# Shaping a nanobody against a lactoylglutathione lyase family protein

A phenylalanine projects from a β-strand of the target, a lactoylglutathione lyase family protein from Pseudonocardiaceae. Around its ring lie other aromatic side chains, a methionine and scattered charges, forming the site for a 124-residue nanobody. Nothing here was measured in a laboratory: all structures and binding effects are computational predictions.

Target sequence: MSETLNSSGFFELGSDDPQRTEEFYGSLFGWNFGPGHGRPYTFITLPNGRMLGALWDTTEEPGTGLPPNYIVNVIEVADVEDTVRRATEAGGTVVISPTRVEQGTHFAYLRDPAGLLFAVATPVAEQQG

Starting nanobody: QVKLEESGGGSVQTGGSLRLTCAASGRTDSIVAMGWFRQAPGKEREFVSGIWSYGGIIGYADSVKGRFTISRDNAKNTVDLQMNSLKPEDTAIYYCAAIVNYNPRGYRPDWAYWGQGTQVTVSS

This is the structural model for those sequences.
Amino acid sequence: MSETLNSSGFFELGSDDPQRTEEFYGSLFGWNFGPGHGRPYTFITLPNGRMLGALWDTTEEPGTGLPPNYIVNVIEVADVEDTVRRATEAGGTVVISPTRVEQGTHFAYLRDPAGLLFAVATPVAEQQG
Amino acid sequence: QVKLEESGGGSVQTGGSLRLTCAASGRTDSIVAMGWFRQAPGKEREFVSGIWSYGGIIGYADSVKGRFTISRDNAKNTVDLQMNSLKPEDTAIYYCAAIVNYNPRGYRPDWAYWGQGTQVTVSS
Repeated sequence: MSETLNSSGFFELGSDDPQRTEEFYGSLFGWNFGPGHGRPYTFITLPNGRMLGALWDTTEEPGTGLPPNYIVNVIEVADVEDTVRRATEAGGTVVISPTRVEQGTHFAYLRDPAGLLFAVATPVAEQQG
Repeated sequence: QVKLEESGGGSVQTGGSLRLTCAASGRTDSIVAMGWFRQAPGKEREFVSGIWSYGGIIGYADSVKGRFTISRDNAKNTVDLQMNSLKPEDTAIYYCAAIVNYNPRGYRPDWAYWGQGTQVTVSS
């Protein structure tokens, strides 16, 4: 399924104690976290395979301006740099500047004028094997 | 990129068993999960089961719990679905799917890679 641009695509939790966070949400809601193999992040699923989001270990990137514990919606946009420019013109602030990583993924973290944290990213195209 | 190929489909009678195998090739070290979905005629595709490449089983659809078992072999880059006690309601095209690893900052986790599917037909 194609993602709808300018809408929430998933959420991200940040935690300075990821193991405790996984235990809490796992016991309360049955959320499944994986894979844990040497990575500062895990993906979050329901047992029925539905993807919910990701969990990030905030101790891995001190000094970014993100709080040690947070939740953000990640809004999928066509152009991260244009979105950041328009957001700052509208009174938002940048927490993590536009960053491009492997496979063309592009993202940024922002606060709205009230200080509410959110993220923007380009969508990942669906592929056939 | 990752390529997924299913095998093991076919026709069986109610109560029979089949074993599906999904073989992954290409950038397989980027795979973080593999799983099975199915689509019956006129129905939407539904999750059957999934497994993390490192870690445990993601889950099973309620309709297959106790009858289907998912397993993986990371050395061969394969995931199997053992289907026991098959029912006519299990008739569908079964698709292998995979989640691959990207930088998680802003990355949406999704079953983004798909095989072409293998037909399973369960007759009464």

Numbering runs sequentially along each chain rather than by an antibody convention. In the starting model, the nanobody's V32 (CDR1), W52 (CDR2), Y107 and P109 (both CDR3) surrounded that phenylalanine, the target's F43. Nearby, nanobody R105 formed salt bridges with target E12 and E61, and R108 with target E76. Each mutant carried one nanobody replacement and was compared with the baseline, the best design up to that point.

## CDR3 and CDR2 around the aromatic patch

N103G, in CDR3, ranked about level with the starting design. The asparagine had no persistent partner, while the glycine backbone hydrogen-bonded to target Y41. Nanobody V32 lost contact with target P35, so gains and losses may have cancelled. The baseline was unchanged.

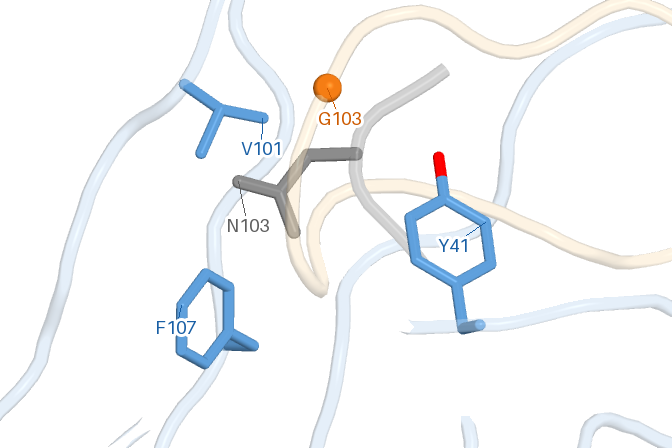
N103G near target Y41, V101 and F107, with the old side chain gray, the new one orange and target residues blue. Each close-up shows one of several predicted models, with close polar atoms joined by dashes; the text follows the consensus of the predictions, so the two can differ.

I99V, also in CDR3, was predicted to stabilize the complex and became the baseline. Isoleucine had packed against target M51, whereas valine reached both M51 and F43. Valine keeps the hydrophobic, β-branched character with one carbon fewer, which may have let the loop settle closer to the ring.

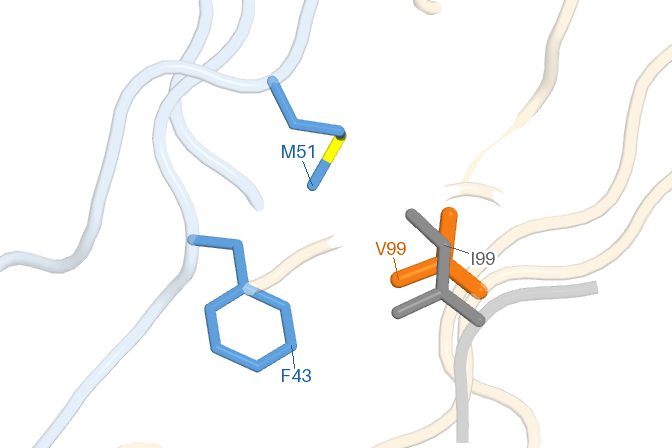
I99V with target F43 and M51.

The CDR2 mutant G55I ranked far worse and was discarded. Glycine had only grazed target P35, and with isoleucine no reliable binding pose emerged. A branched side chain may have crowded this spot or prevented a backbone conformation available to glycine.

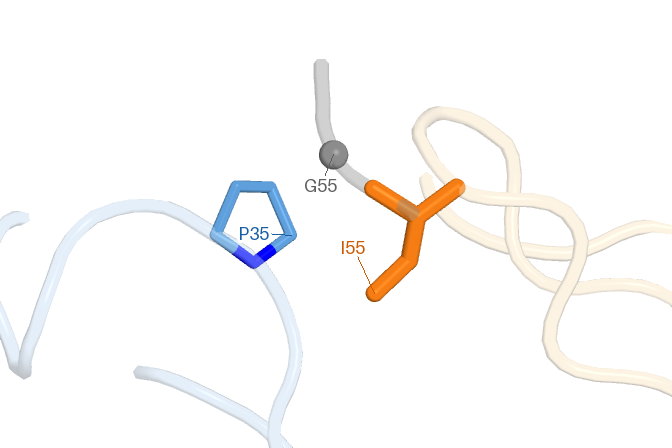
G55I beside target P35.

Back in CDR3, N101D ranked better and was carried forward. Asparagine had hydrogen-bonded to target Y41 and packed against Y41 and F43. Aspartate kept the Y41 interactions and, though no longer touching F43, formed a salt bridge with target R39. Because the two side chains are similar in shape, the added negative charge was the likely benefit.

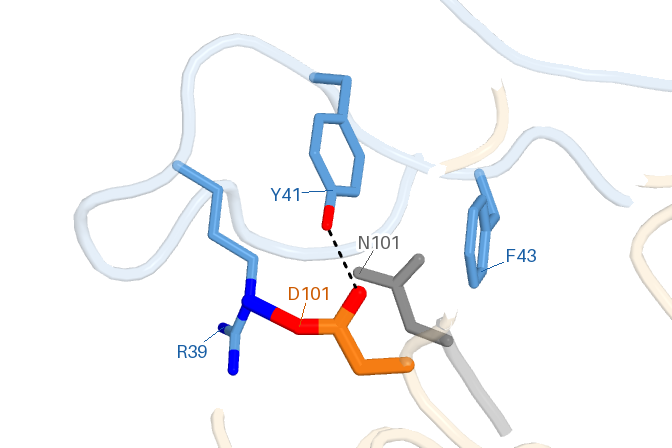
N101D among target R39, Y41 and F43.

Predicted stability rose with G56K in CDR2, which joined the baseline. Glycine had made no lasting contact, but lysine hydrogen-bonded to the backbone of target F33, plausibly securing the edge of that strand. Contacts also shifted elsewhere: nanobody G106 gained a backbone hydrogen bond to target Y41, while D101 lost its bond to the same tyrosine.

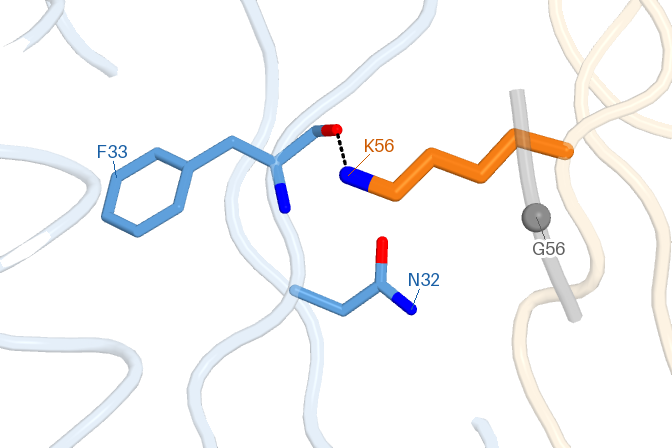
G56K next to target N32 and F33.

At the neighboring position, I57Y ranked far worse and was not kept. Isoleucine had hydrogen-bonded through its backbone to target N32, and the mutant could not be placed on the target with confidence. Tyrosine has the same backbone groups, so its bulk or an effect on loop shape may have been responsible.

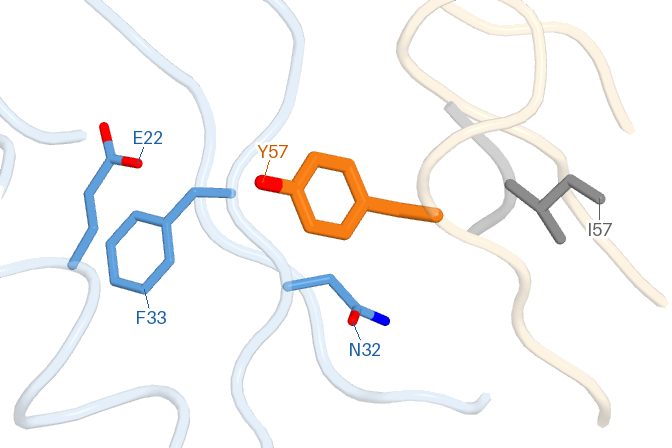
I57Y near target E22, N32 and F33.

## The body of CDR3

D101W was predicted to destabilize the complex, so aspartate stayed. Tryptophan packed against target R39, Y41 and F43 but could not form the salt bridge to R39. Together with the asparagine comparison, this suggested that complementary charge mattered more here than added surface.

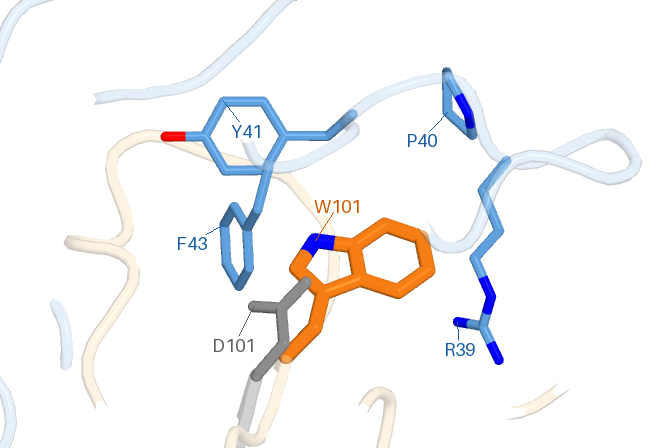
D101W with target R39, P40, Y41 and F43.

P109L ranked far below the baseline and was dropped. Proline had nestled against target F10, F43, M51 and G53, whereas leucine retained only F43 and M51. Nanobody V99 also lost contact with F43. Both residues are nonpolar, so proline's compact ring and restrained backbone probably made the difference.

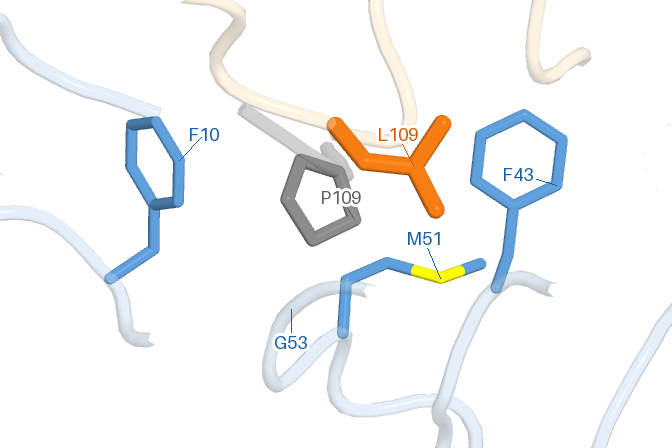
P109L among target F10, F43, M51 and G53.

A large predicted destabilization followed G106E, and glycine was retained. Its backbone hydrogen bond to target Y41 gave way to glutamate contacts with target V101, Q103 and T105, including a hydrogen bond to T105. Meanwhile, nanobody K56 and I57 lost their bonds to target F33 and N32. Accommodating the side chain apparently disturbed interactions well beyond CDR3.

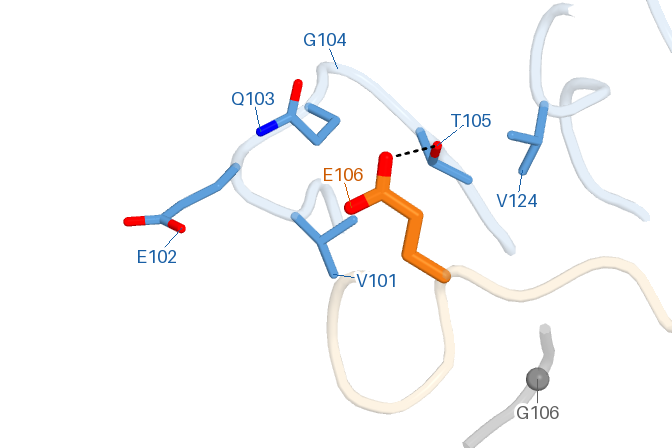
G106E near target V101, Q103 and T105, with the old nanobody superimposed on the new pose.

## CDR2 and the base of CDR3

K56R ranked far worse, leaving lysine in place. Arginine preserved both the positive charge and the hydrogen bond to the target's F33 backbone, and nanobody R105 even gained a salt bridge with target E12. The contacts did not explain the decline.

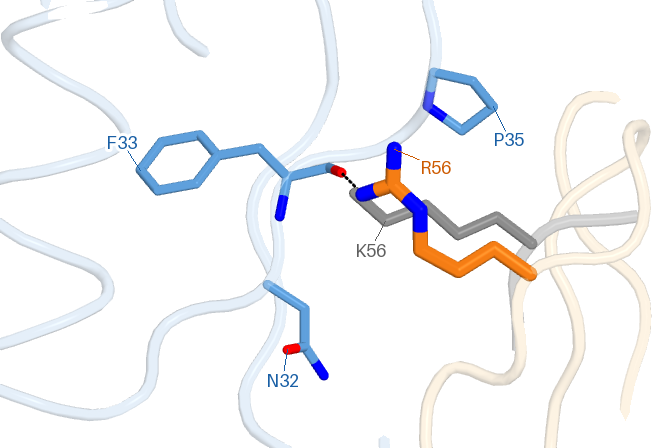
K56R beside target N32, F33 and P35.

Y113P, at the end of CDR3, ranked worse and was set aside. Tyrosine had rested against target Q127, while proline had no consistent partner. Nanobody I58 also lost its packing on target T45. The missing ring contact or proline's backbone constraint could account for the result.

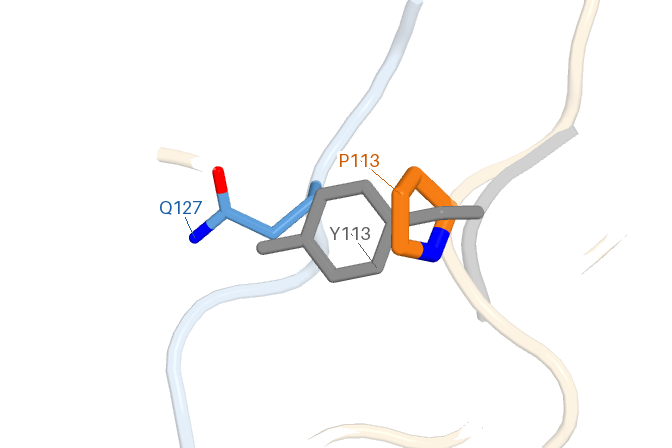
Y113P with target Q127.

In CDR2, W52S was predicted to destabilize the complex greatly and was rejected. Tryptophan had covered target F33, G34, P35, F43 and T45 while hydrogen-bonding to N32. Serine reached only G34, with packing and a hydrogen bond to its backbone, probably too little to replace a broad indole ring. The salt bridge from nanobody D101 to target R39 also disappeared.

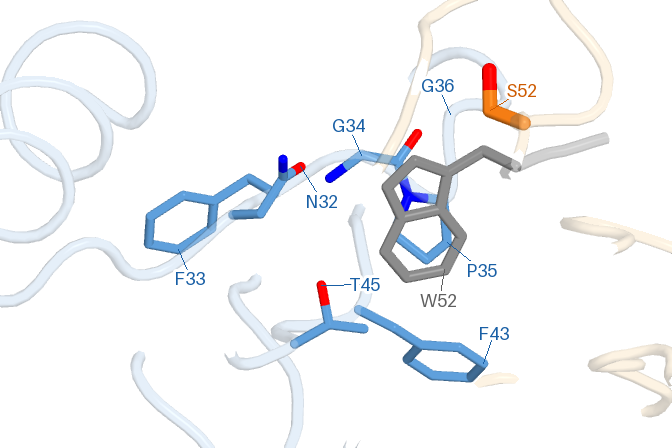
W52S against target N32, F33, G34, P35, F43 and T45.

The CDR3 mutant W111V ranked far worse, so this tryptophan stayed as well. It had packed on target M51 and hydrogen-bonded to the backbone of G49, and valine did neither. The pose shifted, breaking the bond between nanobody W52 and target N32, which suggested that W111 helped orient the whole nanobody.

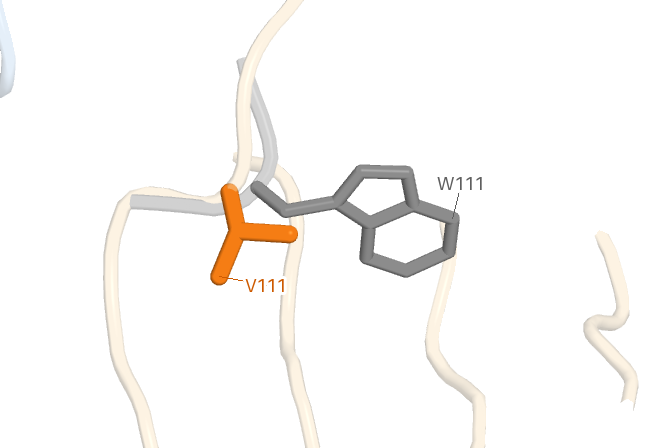
W111V, with the old nanobody superimposed on the new pose and no target residue close enough to be drawn.

W52F also ranked far worse and was not adopted. Phenylalanine preserved much of tryptophan's packing but lost contact with target F43 and could not hydrogen-bond to N32. Nanobody K56 and I57 lost their hydrogen bonds to the target too. Taken with serine, this implied that the position needed the indole's reach, its NH donor, or both.

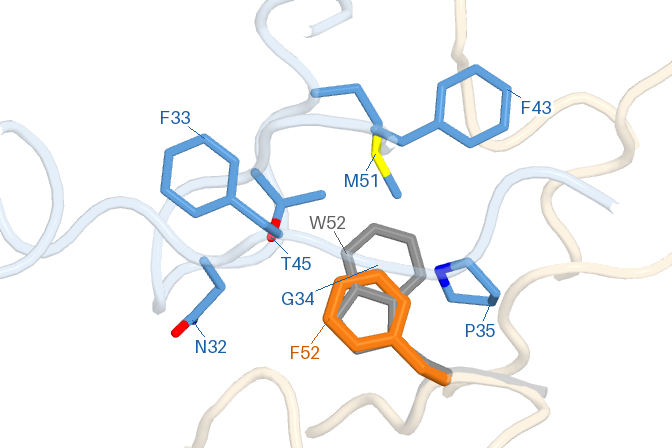
W52F against target N32, F33, G34, P35, F43 and T45.

## The tip of CDR3

P104D left the ranking essentially unchanged, and the baseline kept proline. Aspartate maintained the packing against target V101 and added hydrogen bonds to the side chain and backbone of target T105. The cost of desolvating a charge or loosening the loop may have offset these bonds.

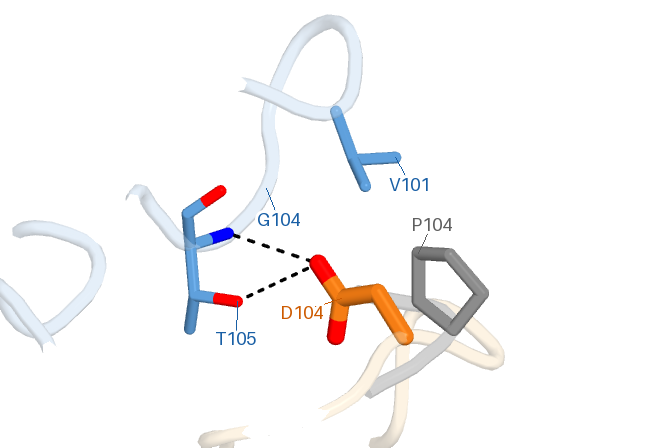
P104D near target V101, G104 and T105.

N103G, applied to the current baseline, was predicted to stabilize the complex and was kept. By now the asparagine packed on target V101 and hydrogen-bonded to T105. Glycine instead made a backbone-to-backbone bond with T105, while nanobody R105 gained a backbone bond to that threonine and a salt bridge with target E12. Glycine may have allowed a closer fit. Since the same replacement had earlier been neutral, its value evidently depended on the intervening changes.

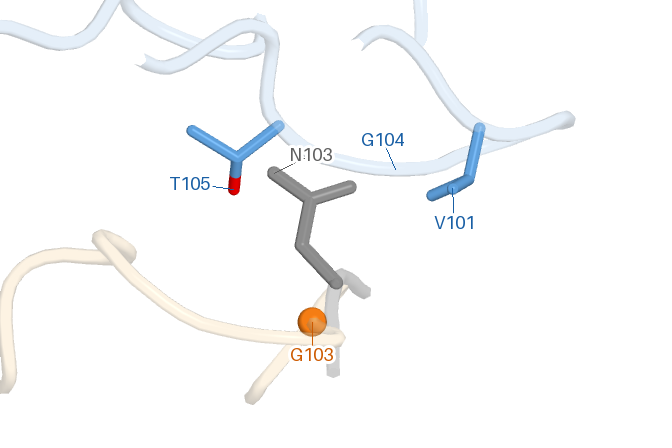
N103G near target V101, G104 and T105.

## What the target favors

The best design combined G56K + I99V + N101D + N103G. It ranked far better than the starting nanobody, with a confidently predicted interface.

Final nanobody: QVKLEESGGGSVQTGGSLRLTCAASGRTDSIVAMGWFRQAPGKEREFVSGIWSYGKIIGYADSVKGRFTISRDNAKNTVDLQMNSLKPEDTAIYYCAAVVDYGPRGYRPDWAYWGQGTQVTVSS

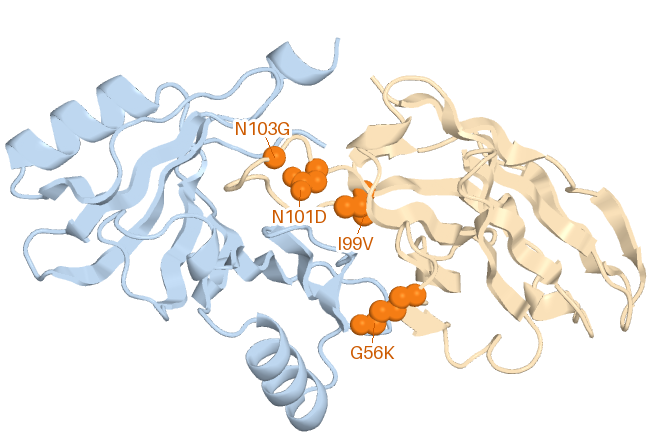
The final complex, with the target pale blue, the nanobody pale orange and side chains that differ from the start as orange spheres.

The predictions favor a closely fitted nonpolar center around target F43 and M51, supplied by nanobody V99 and P109 and flanked by tryptophans at 52 and 111. Each tryptophan provides both packing and a hydrogen bond.

Around this center, they favor aspartate at nanobody position 101 opposite target R39, and lysine at 56 beside the target's F33 backbone. Nanobody R105 and R108 paired with target glutamates in the final model, although neither was tested by replacement. Glycine is preferred at nanobody positions 55 and 106, and at 103 once the other replacements are present. Isoleucine at 57 and tyrosine at 113 outranked their alternatives, while 104 accepted proline or aspartate.

The models argue against shrinking either tryptophan, adding bulk at nanobody positions 55, 57, 106 or 109, or giving up the charge at 101. They also caution against assuming that a similar side chain will serve, as K56R and W52F illustrated.